# Nanobody mutations against an Escherichia coli RHS repeat domain-containing protein

Target sequence (RHS repeat domain-containing protein, possibly a single domain): DPLQQNTRYQYDRHGQVVQITDARGGNKYLQWNEDGQLTRHTDCSGSQTTWFYDERTRLIRMTDAQSHSTRYGYDDNGHLVEVILADGRTAHYQPDAAG

Starting nanobody (VHH) sequence: EVKLVESGGGLVQPGGSLRLSCAASGSLALFSGMGWYRQTPGKQRDLVADIKLDGSTNYGDSVKGRFTISRDNTKNTVYLQMNSLKPEDTAVYYCYGDVWNILEYWGQGTQVTVSS

The site was a largely hydrophobic stretch of the target's strands and adjoining loops. The binder's CDR3 lay against target Val17, Leu30, Trp32, His41, Trp51 and Leu59, its CDR2 against Tyr72, Leu80 and Tyr93, and its framework against Gly78 and His79. Residues are numbered sequentially along each chain, without an antibody numbering scheme.

All structures and binding changes were computed, and none was checked by measurement. Each trial mutated the reference, meaning the best design up to that point, and was compared with it.

## Trial 1: Leu103 to His and Tyr105 to His

Mutating Leu103 and Tyr105 to His ranked far worse, and no reliable pose emerged. In CDR3, Leu103 had rested on target Val17, Leu30 and Trp32, while Tyr105 had no steady contact. A polar imidazole probably suited that greasy patch poorly, though neither mutation was tried alone.

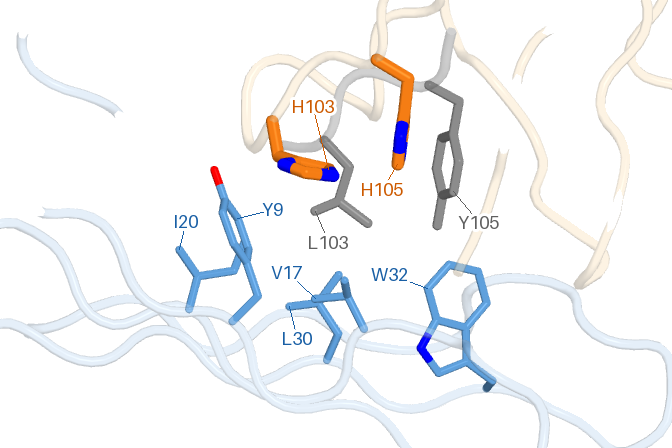
Leu103 to His and Tyr105 to His near target Val17, Leu30 and Trp32, with old side chains gray, new ones orange and target residues blue. The close-ups each come from a single predicted structure, whose polar contacts are dashed; the description keeps to bonds found in a majority of the models.

## Trial 2: Ser27 to Val and Asp54 to Ile

With Ser27 to Val and Asp54 to Ile, predicted binding was essentially unchanged, and the reference stayed. CDR1 position 27 lost a faint contact with target Gln37. In CDR2, Ile54 leaned on target Tyr93 as Asp had, suggesting that this contact needed no charge.

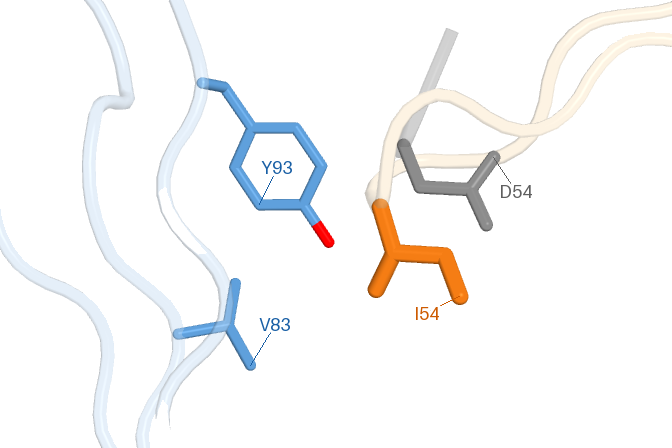
Asp54 to Ile beside target Val83 and Tyr93.

## Trial 3: Trp100 to Phe and Ile102 to Gln

Trp100 to Phe together with Ile102 to Gln lowered predicted affinity and left the pose uncertain. Trp100 had touched target Trp51 and Leu59, and Ile102 target Leu30, His41 and Trp51. A smaller ring and a polar amide both offer less nonpolar surface, so either CDR3 mutation could have been responsible.

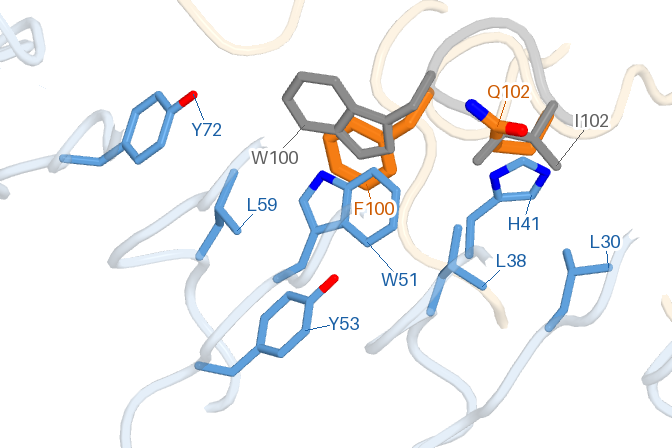
Trp100 to Phe and Ile102 to Gln among target Leu30, His41, Trp51 and Leu59.

## Trial 4: Ser27 to Asn

Ser27 to Asn was predicted to be tolerated, without displacing the reference. Ser had grazed target Gln37, whereas Asn brushed Gln16, Asp35 and Gly36, and binder Glu1 gained a backbone hydrogen bond with target His14. Position 27 appeared to be peripheral.

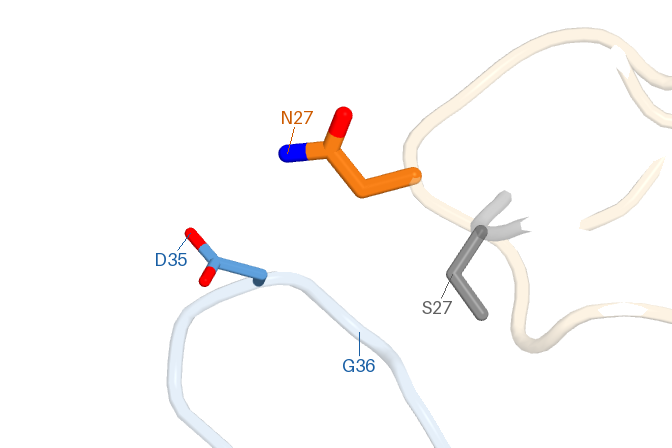
Ser27 to Asn near target Asp35 and Gly36, with the old binder laid onto the new pose.

## Trial 5: Trp100 to Ile

Trp100 to Ile was predicted to be highly damaging. The indole had lain against target Trp51 and Leu59, and with Ile the binder found no dependable placement. Hydrophobicity alone seemed insufficient here, perhaps because a short branched chain could not cover the same surface.

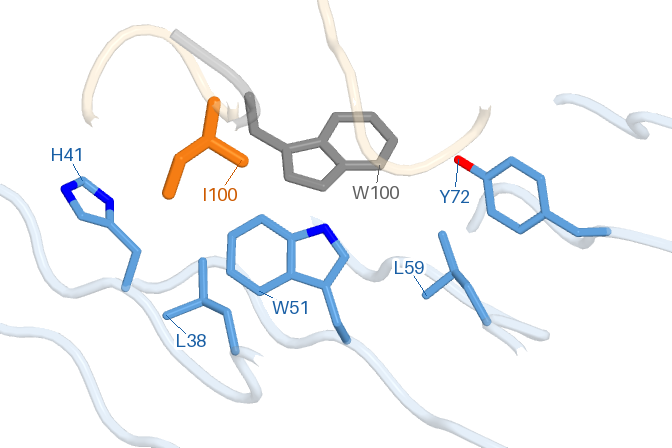
Trp100 to Ile near target Trp51, Leu59 and Tyr72.

## Trial 6: Leu53 to Tyr and Gly55 to Ser

Leu53 to Tyr with Gly55 to Ser ranked better and became the reference. Tyr53 kept the leucine's contacts with target Tyr72 and Leu80, reached Leu59 and hydrogen-bonded to Tyr74. Ser55 met target Tyr93, where Gly had made no steady contact. Both CDR2 mutations added contacts, so neither could take sole credit.

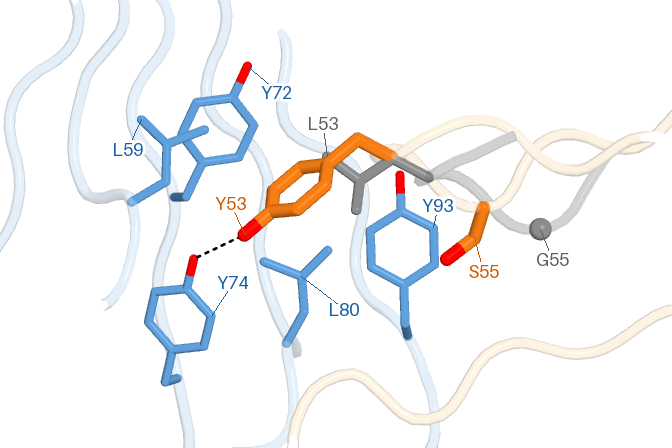
Leu53 to Tyr and Gly55 to Ser with target Leu59, Tyr72, Tyr74, Leu80 and Tyr93.

## Trial 7: Ser55 to Asn and Val99 to Trp

Combining Ser55 to Asn with Val99 to Trp sharply reduced predicted binding. Asn55 lost the serine's contact with target Tyr93. In CDR3, Val99 had only skimmed target Leu38, whereas Trp pressed against Leu38 and Trp32. Either the lost contact or the added bulk may have been costly.

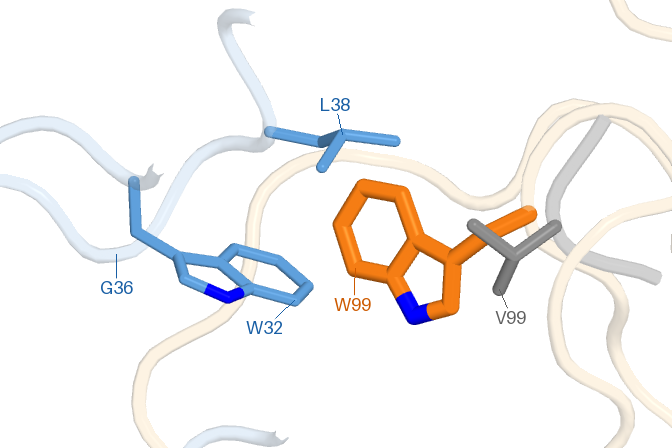
Val99 to Trp beside target Trp32, Gly36 and Leu38.

## Trial 8: Tyr53 to Ile

Tyr53 to Ile gave much higher predicted affinity and became the reference, retaining Ser55. The pose shifted: position 53 left target Leu59, Tyr72, Tyr74 and Leu80, and Ile settled on Val83 with a backbone hydrogen bond to Tyr93. Binder Asp54 formed a salt bridge with target Arg89, binder Ala29 reached target Tyr72, and framework Arg71 met target Tyr93.

In exchange, binder Asp54 lost its backbone hydrogen bond to Tyr93, Ser55 left that ring, and Trp100 left target Trp51. The compact branched side chain plausibly let the whole binder seat more favorably.

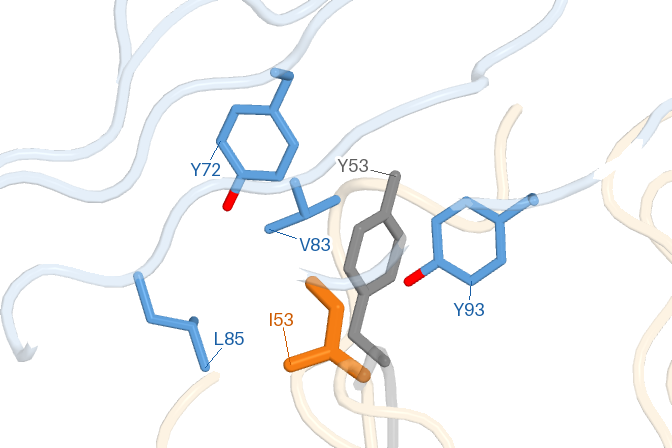
Tyr53 to Ile near target Tyr72, Val83 and Tyr93, with the old binder laid onto the new pose.

## Trial 9: Ala29 to Tyr and Leu103 to Gly

Ala29 to Tyr plus Leu103 to Gly ranked far worse, with no trustworthy pose. In CDR1, Ala29 had fitted against target Tyr72 and Leu80, where a large ring might not have had room. Gly103 removed the side chain covering target Leu30 and Trp32. Either could explain the loss.

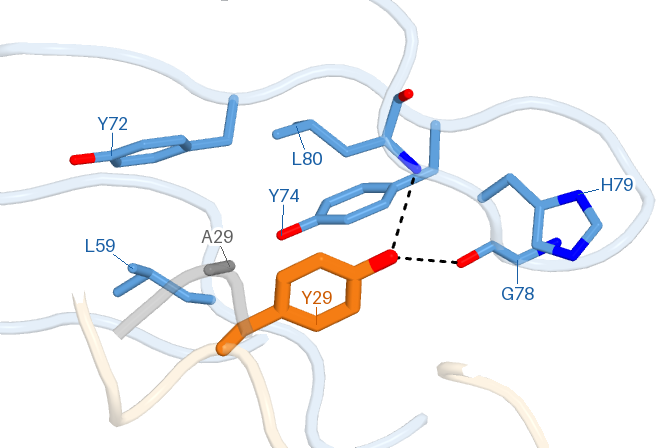
Ala29 to Tyr near target Tyr72, Tyr74 and Leu80.

## Trial 10: Trp100 to Glu

After Trp100 to Glu, predicted affinity was much lower. Trp had rested on target Met62, while Glu only grazed Met62 and Trp51. The pose moved, and binder Ile102 lost target Thr49. A carboxylate was probably a poor substitute for a broad ring on this nonpolar surface.

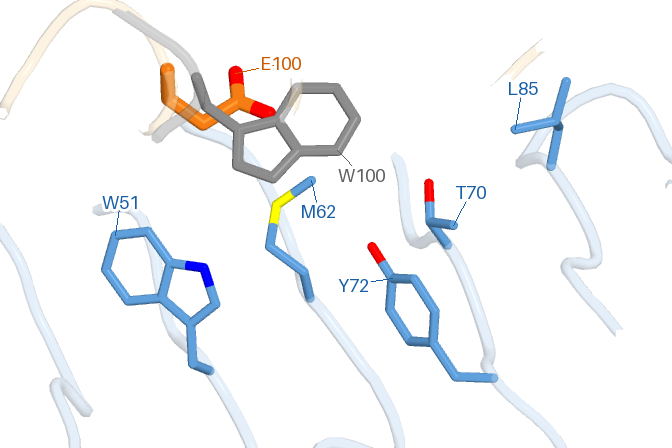
Trp100 to Glu near target Trp51, Met62 and Tyr72.

## Trial 11: Glu104 to Phe

Glu104 to Phe was predicted to be very damaging. Neither side chain at this CDR3 position touched the target steadily, so direct contacts did not explain it. The binder shifted, bringing its Trp100 onto target Trp51 and Leu59 and its Thr74 onto target Gly78. Binder Ala29 left target Tyr72, Ile53 left Val83, and the salt bridge broke.

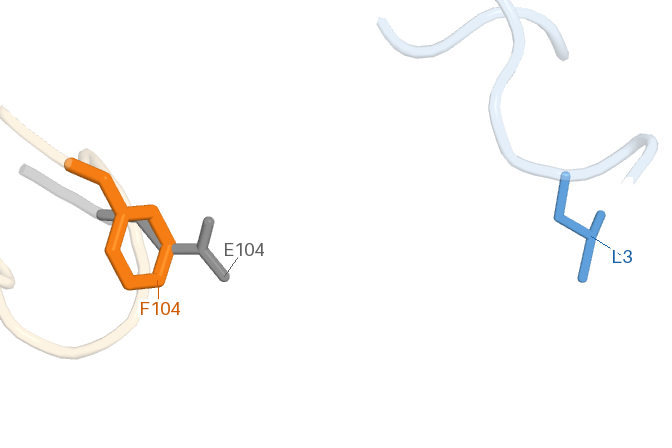
Glu104 to Phe with target Leu3.

## Trial 12: Ala29 to Pro and Glu104 to Pro

Mutating both Ala29 and Glu104 to Pro greatly reduced predicted binding. Position 29 moved from target Tyr72 and Leu80 to Trp32, while 104 still had no stable contact. The shifted binder regained target Trp51 through its Trp100 but lost the salt bridge and its holds on target Val83 and Tyr93. Proline restricts the backbone and may have reshaped either loop.

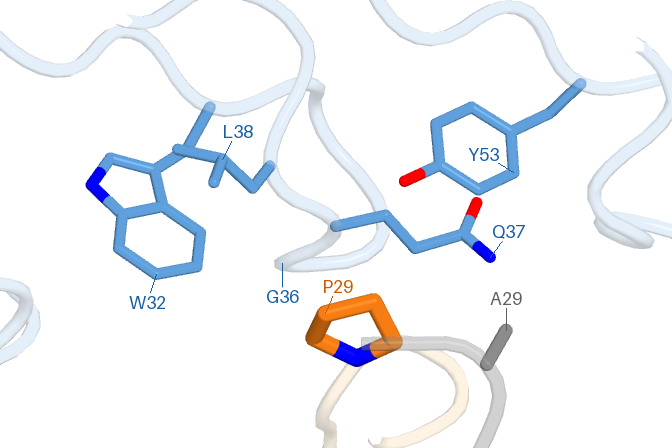
Ala29 to Pro near target Trp32, Gly36 and Leu38, with the old binder laid onto the new pose.

## Trial 13: Val99 to Ile

Val99 to Ile ranked far worse. Val had lightly touched target Leu38 and Trp51, and Ile only Leu38, a difference that hardly explained the result. The pose slid, returning binder Trp100 to target Trp51 while costing the salt bridge, Ala29's contact with target Tyr72 and Arg71's with target Tyr93. Even one extra methylene may have disturbed the seating of CDR3.

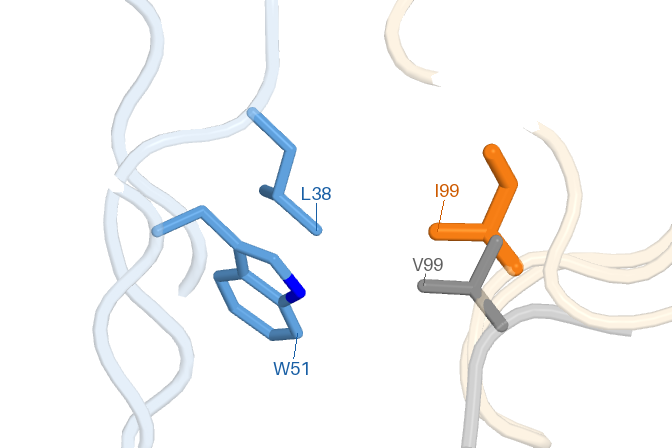
Val99 to Ile beside target Leu38 and Trp51.

## Trial 14: Leu30 to Arg and Ile53 to Phe

Binder Leu30 to Arg with Ile53 to Phe ranked about level with the reference, which was kept. The pose was different, however. CDR1 position 30 left target Trp51, and Arg lay against Gly36, hydrogen-bonding to it backbone to backbone and also to Thr57. Position 53 exchanged target Val83 and Tyr93 for Leu59 and Tyr72. The tie therefore said little about either mutation in the reference pose.

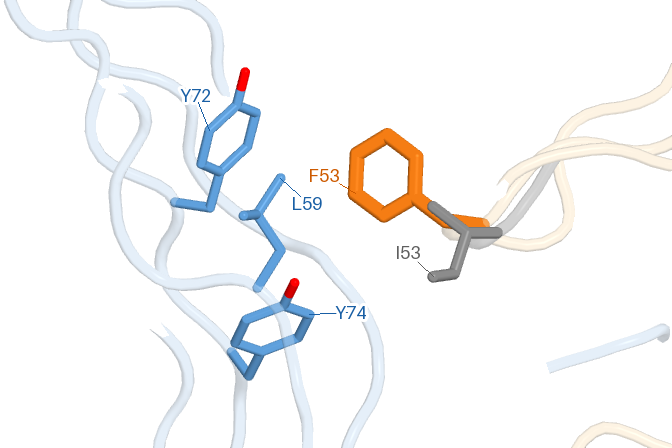
Ile53 to Phe near target Leu59, Tyr72 and Tyr74, with the old binder laid onto the new pose.

## Trial 15: Leu103 to Val

Predicted affinity fell steeply with Leu103 to Val. Leu had covered target Leu30 and Trp32, but the shorter Val scarcely reached Ile20 and Leu30. As the pose shifted, binder Val99, Trp100 and Ile102 picked up target Leu38, Trp51 and Leu30 respectively, while the salt bridge and the Ala29 and Ile53 contacts with target Tyr72 and Val83 went. Leucine's reach seemed to matter.

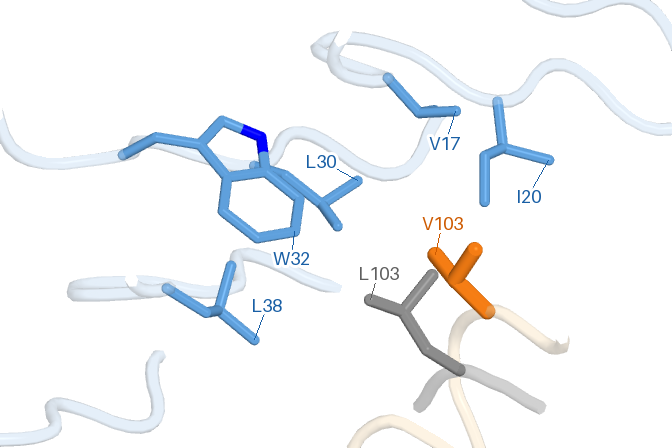
Leu103 to Val among target Ile20, Leu30 and Trp32.

## Trial 16: Leu30 to Tyr

Binder Leu30 to Tyr was predicted to be strongly damaging. Leu had sat on target Trp51, whereas Tyr lay on Leu59. In the shifted pose, binder Trp100 took up target Trp51 and Ile102 met target Leu30, but Ala29 lost target Tyr72 and Ile53 lost both its partners. The rigid ring may not have fitted the leucine's place.

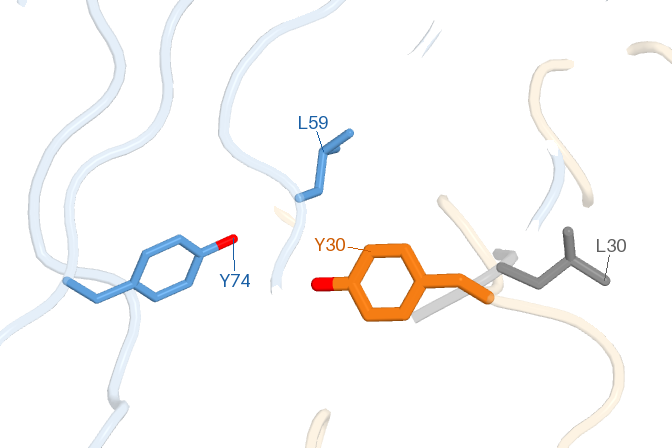
Leu30 to Tyr near target Leu59 and Tyr74, with the old binder laid onto the new pose.

## Trial 17: Ala29 to Pro and Leu30 to Tyr

With binder Ala29 to Pro and Leu30 to Tyr, predicted binding was much reduced. CDR1 abandoned target Tyr72, Leu80 and Trp51 for a different pose, with Pro29 on Trp32 and Tyr30 against Gln37, sharing a backbone hydrogen bond with Gly36. Proline thus did not rescue the tyrosine mutation.

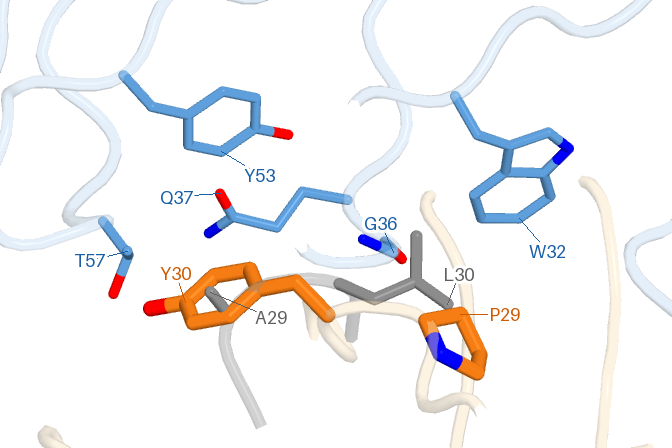
Ala29 to Pro and Leu30 to Tyr near target Trp32, Gly36 and Gln37, with the old binder laid onto the new pose.

## Trial 18: Asp54 to Glu

Asp54 to Glu ranked far worse. Instead of pairing with target Arg89, Glu lay on Val83 and made a backbone hydrogen bond to Tyr93. The binder shifted: its Ile53 and Trp100 gained target Tyr72 and Trp51, while its Thr74 and Ile102 lost target Pro95 and Thr49. Side-chain length apparently mattered once the salt bridge existed, although Ile had been tolerated here in the starting design.

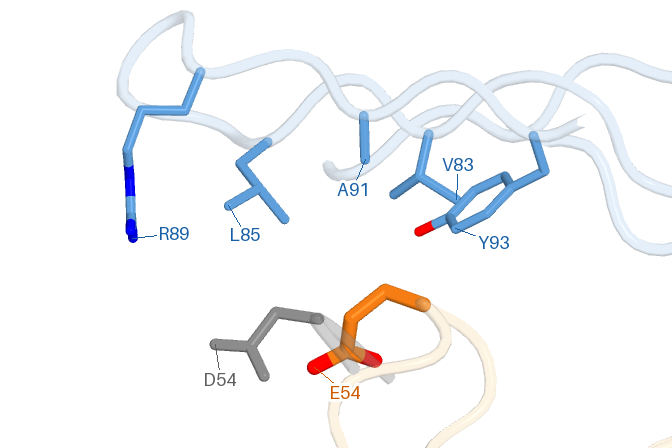
Asp54 to Glu near target Val83, Arg89 and Tyr93.

## Trial 19: Ala29 to Val and Ile102 to Tyr

Ala29 to Val alongside Ile102 to Tyr gave far lower predicted affinity. Position 29 went from target Tyr72 and Leu80 to Trp32. Tyr102 kept target His41 and Trp51 but swapped Thr49 for Leu38. The shifted binder lost the salt bridge, Ile53's contact with target Val83 and Arg71's with target Tyr93. Extra bulk at either position could have displaced it.

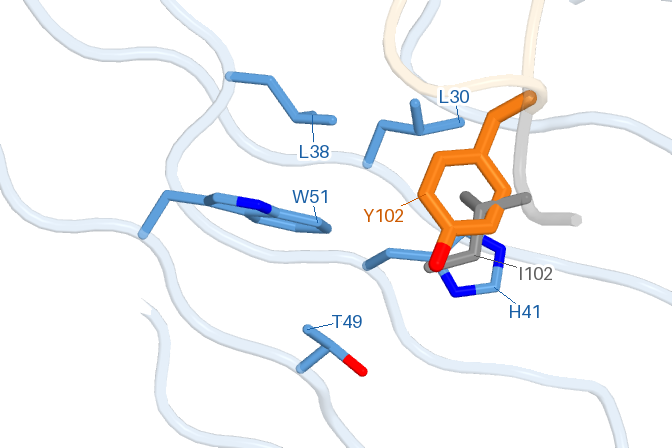
Ile102 to Tyr among target Leu38, His41, Thr49 and Trp51.

## The final design

The best design came from trial 8 and differed from the start by Leu53 to Ile and Gly55 to Ser. It ranked far better than the starting nanobody, and its interface was confidently predicted.

Final sequence: EVKLVESGGGLVQPGGSLRLSCAASGSLALFSGMGWYRQTPGKQRDLVADIKIDSSTNYGDSVKGRFTISRDNTKNTVYLQMNSLKPEDTAVYYCYGDVWNILEYWGQGTQVTVSS

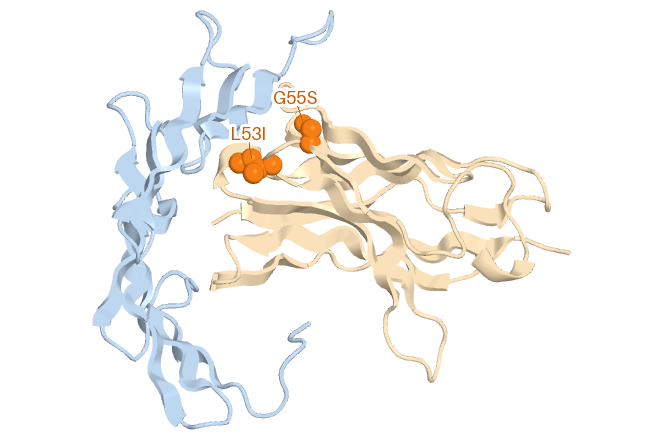
The whole final complex, with the target pale blue, the binder pale orange and the side chains that differ from the start as orange spheres.

## What the predictions favor on this target

The predictions favored hydrophobic side chains of closely matched size. In CDR3, that meant a broad Trp100 on target Met62, a branched Ile102 on His41, Thr49 and Trp51, and Leu103 long enough to cover Leu30 and Trp32. In CDR1, a small Ala29 sat on target Tyr72 and Leu80, and an aliphatic Leu30 on Trp51, although Ala29 was never mutated alone.

In CDR2, they favored a compact Ile53 on target Val83, its backbone bonded to Tyr93, beside a short, acidic Asp54 paired with Arg89. The framework also took part, with Arg71 against and hydrogen-bonded to target Tyr93, Asn73 on Leu80, and Thr74 on His79 and Pro95. Binder Asp72 lay near the like-charged target Asp96, a possible repulsion that went untested.

The predictions argued against replacing binder Trp100, shortening Leu103, enlarging Val99, lengthening Asp54, or placing Tyr at 30 or Phe at 104. Even conservative mutations could move the whole binder, and the contacts gained in such shifts seldom made up for losing the network around target Tyr72, Val83, Arg89 and Tyr93.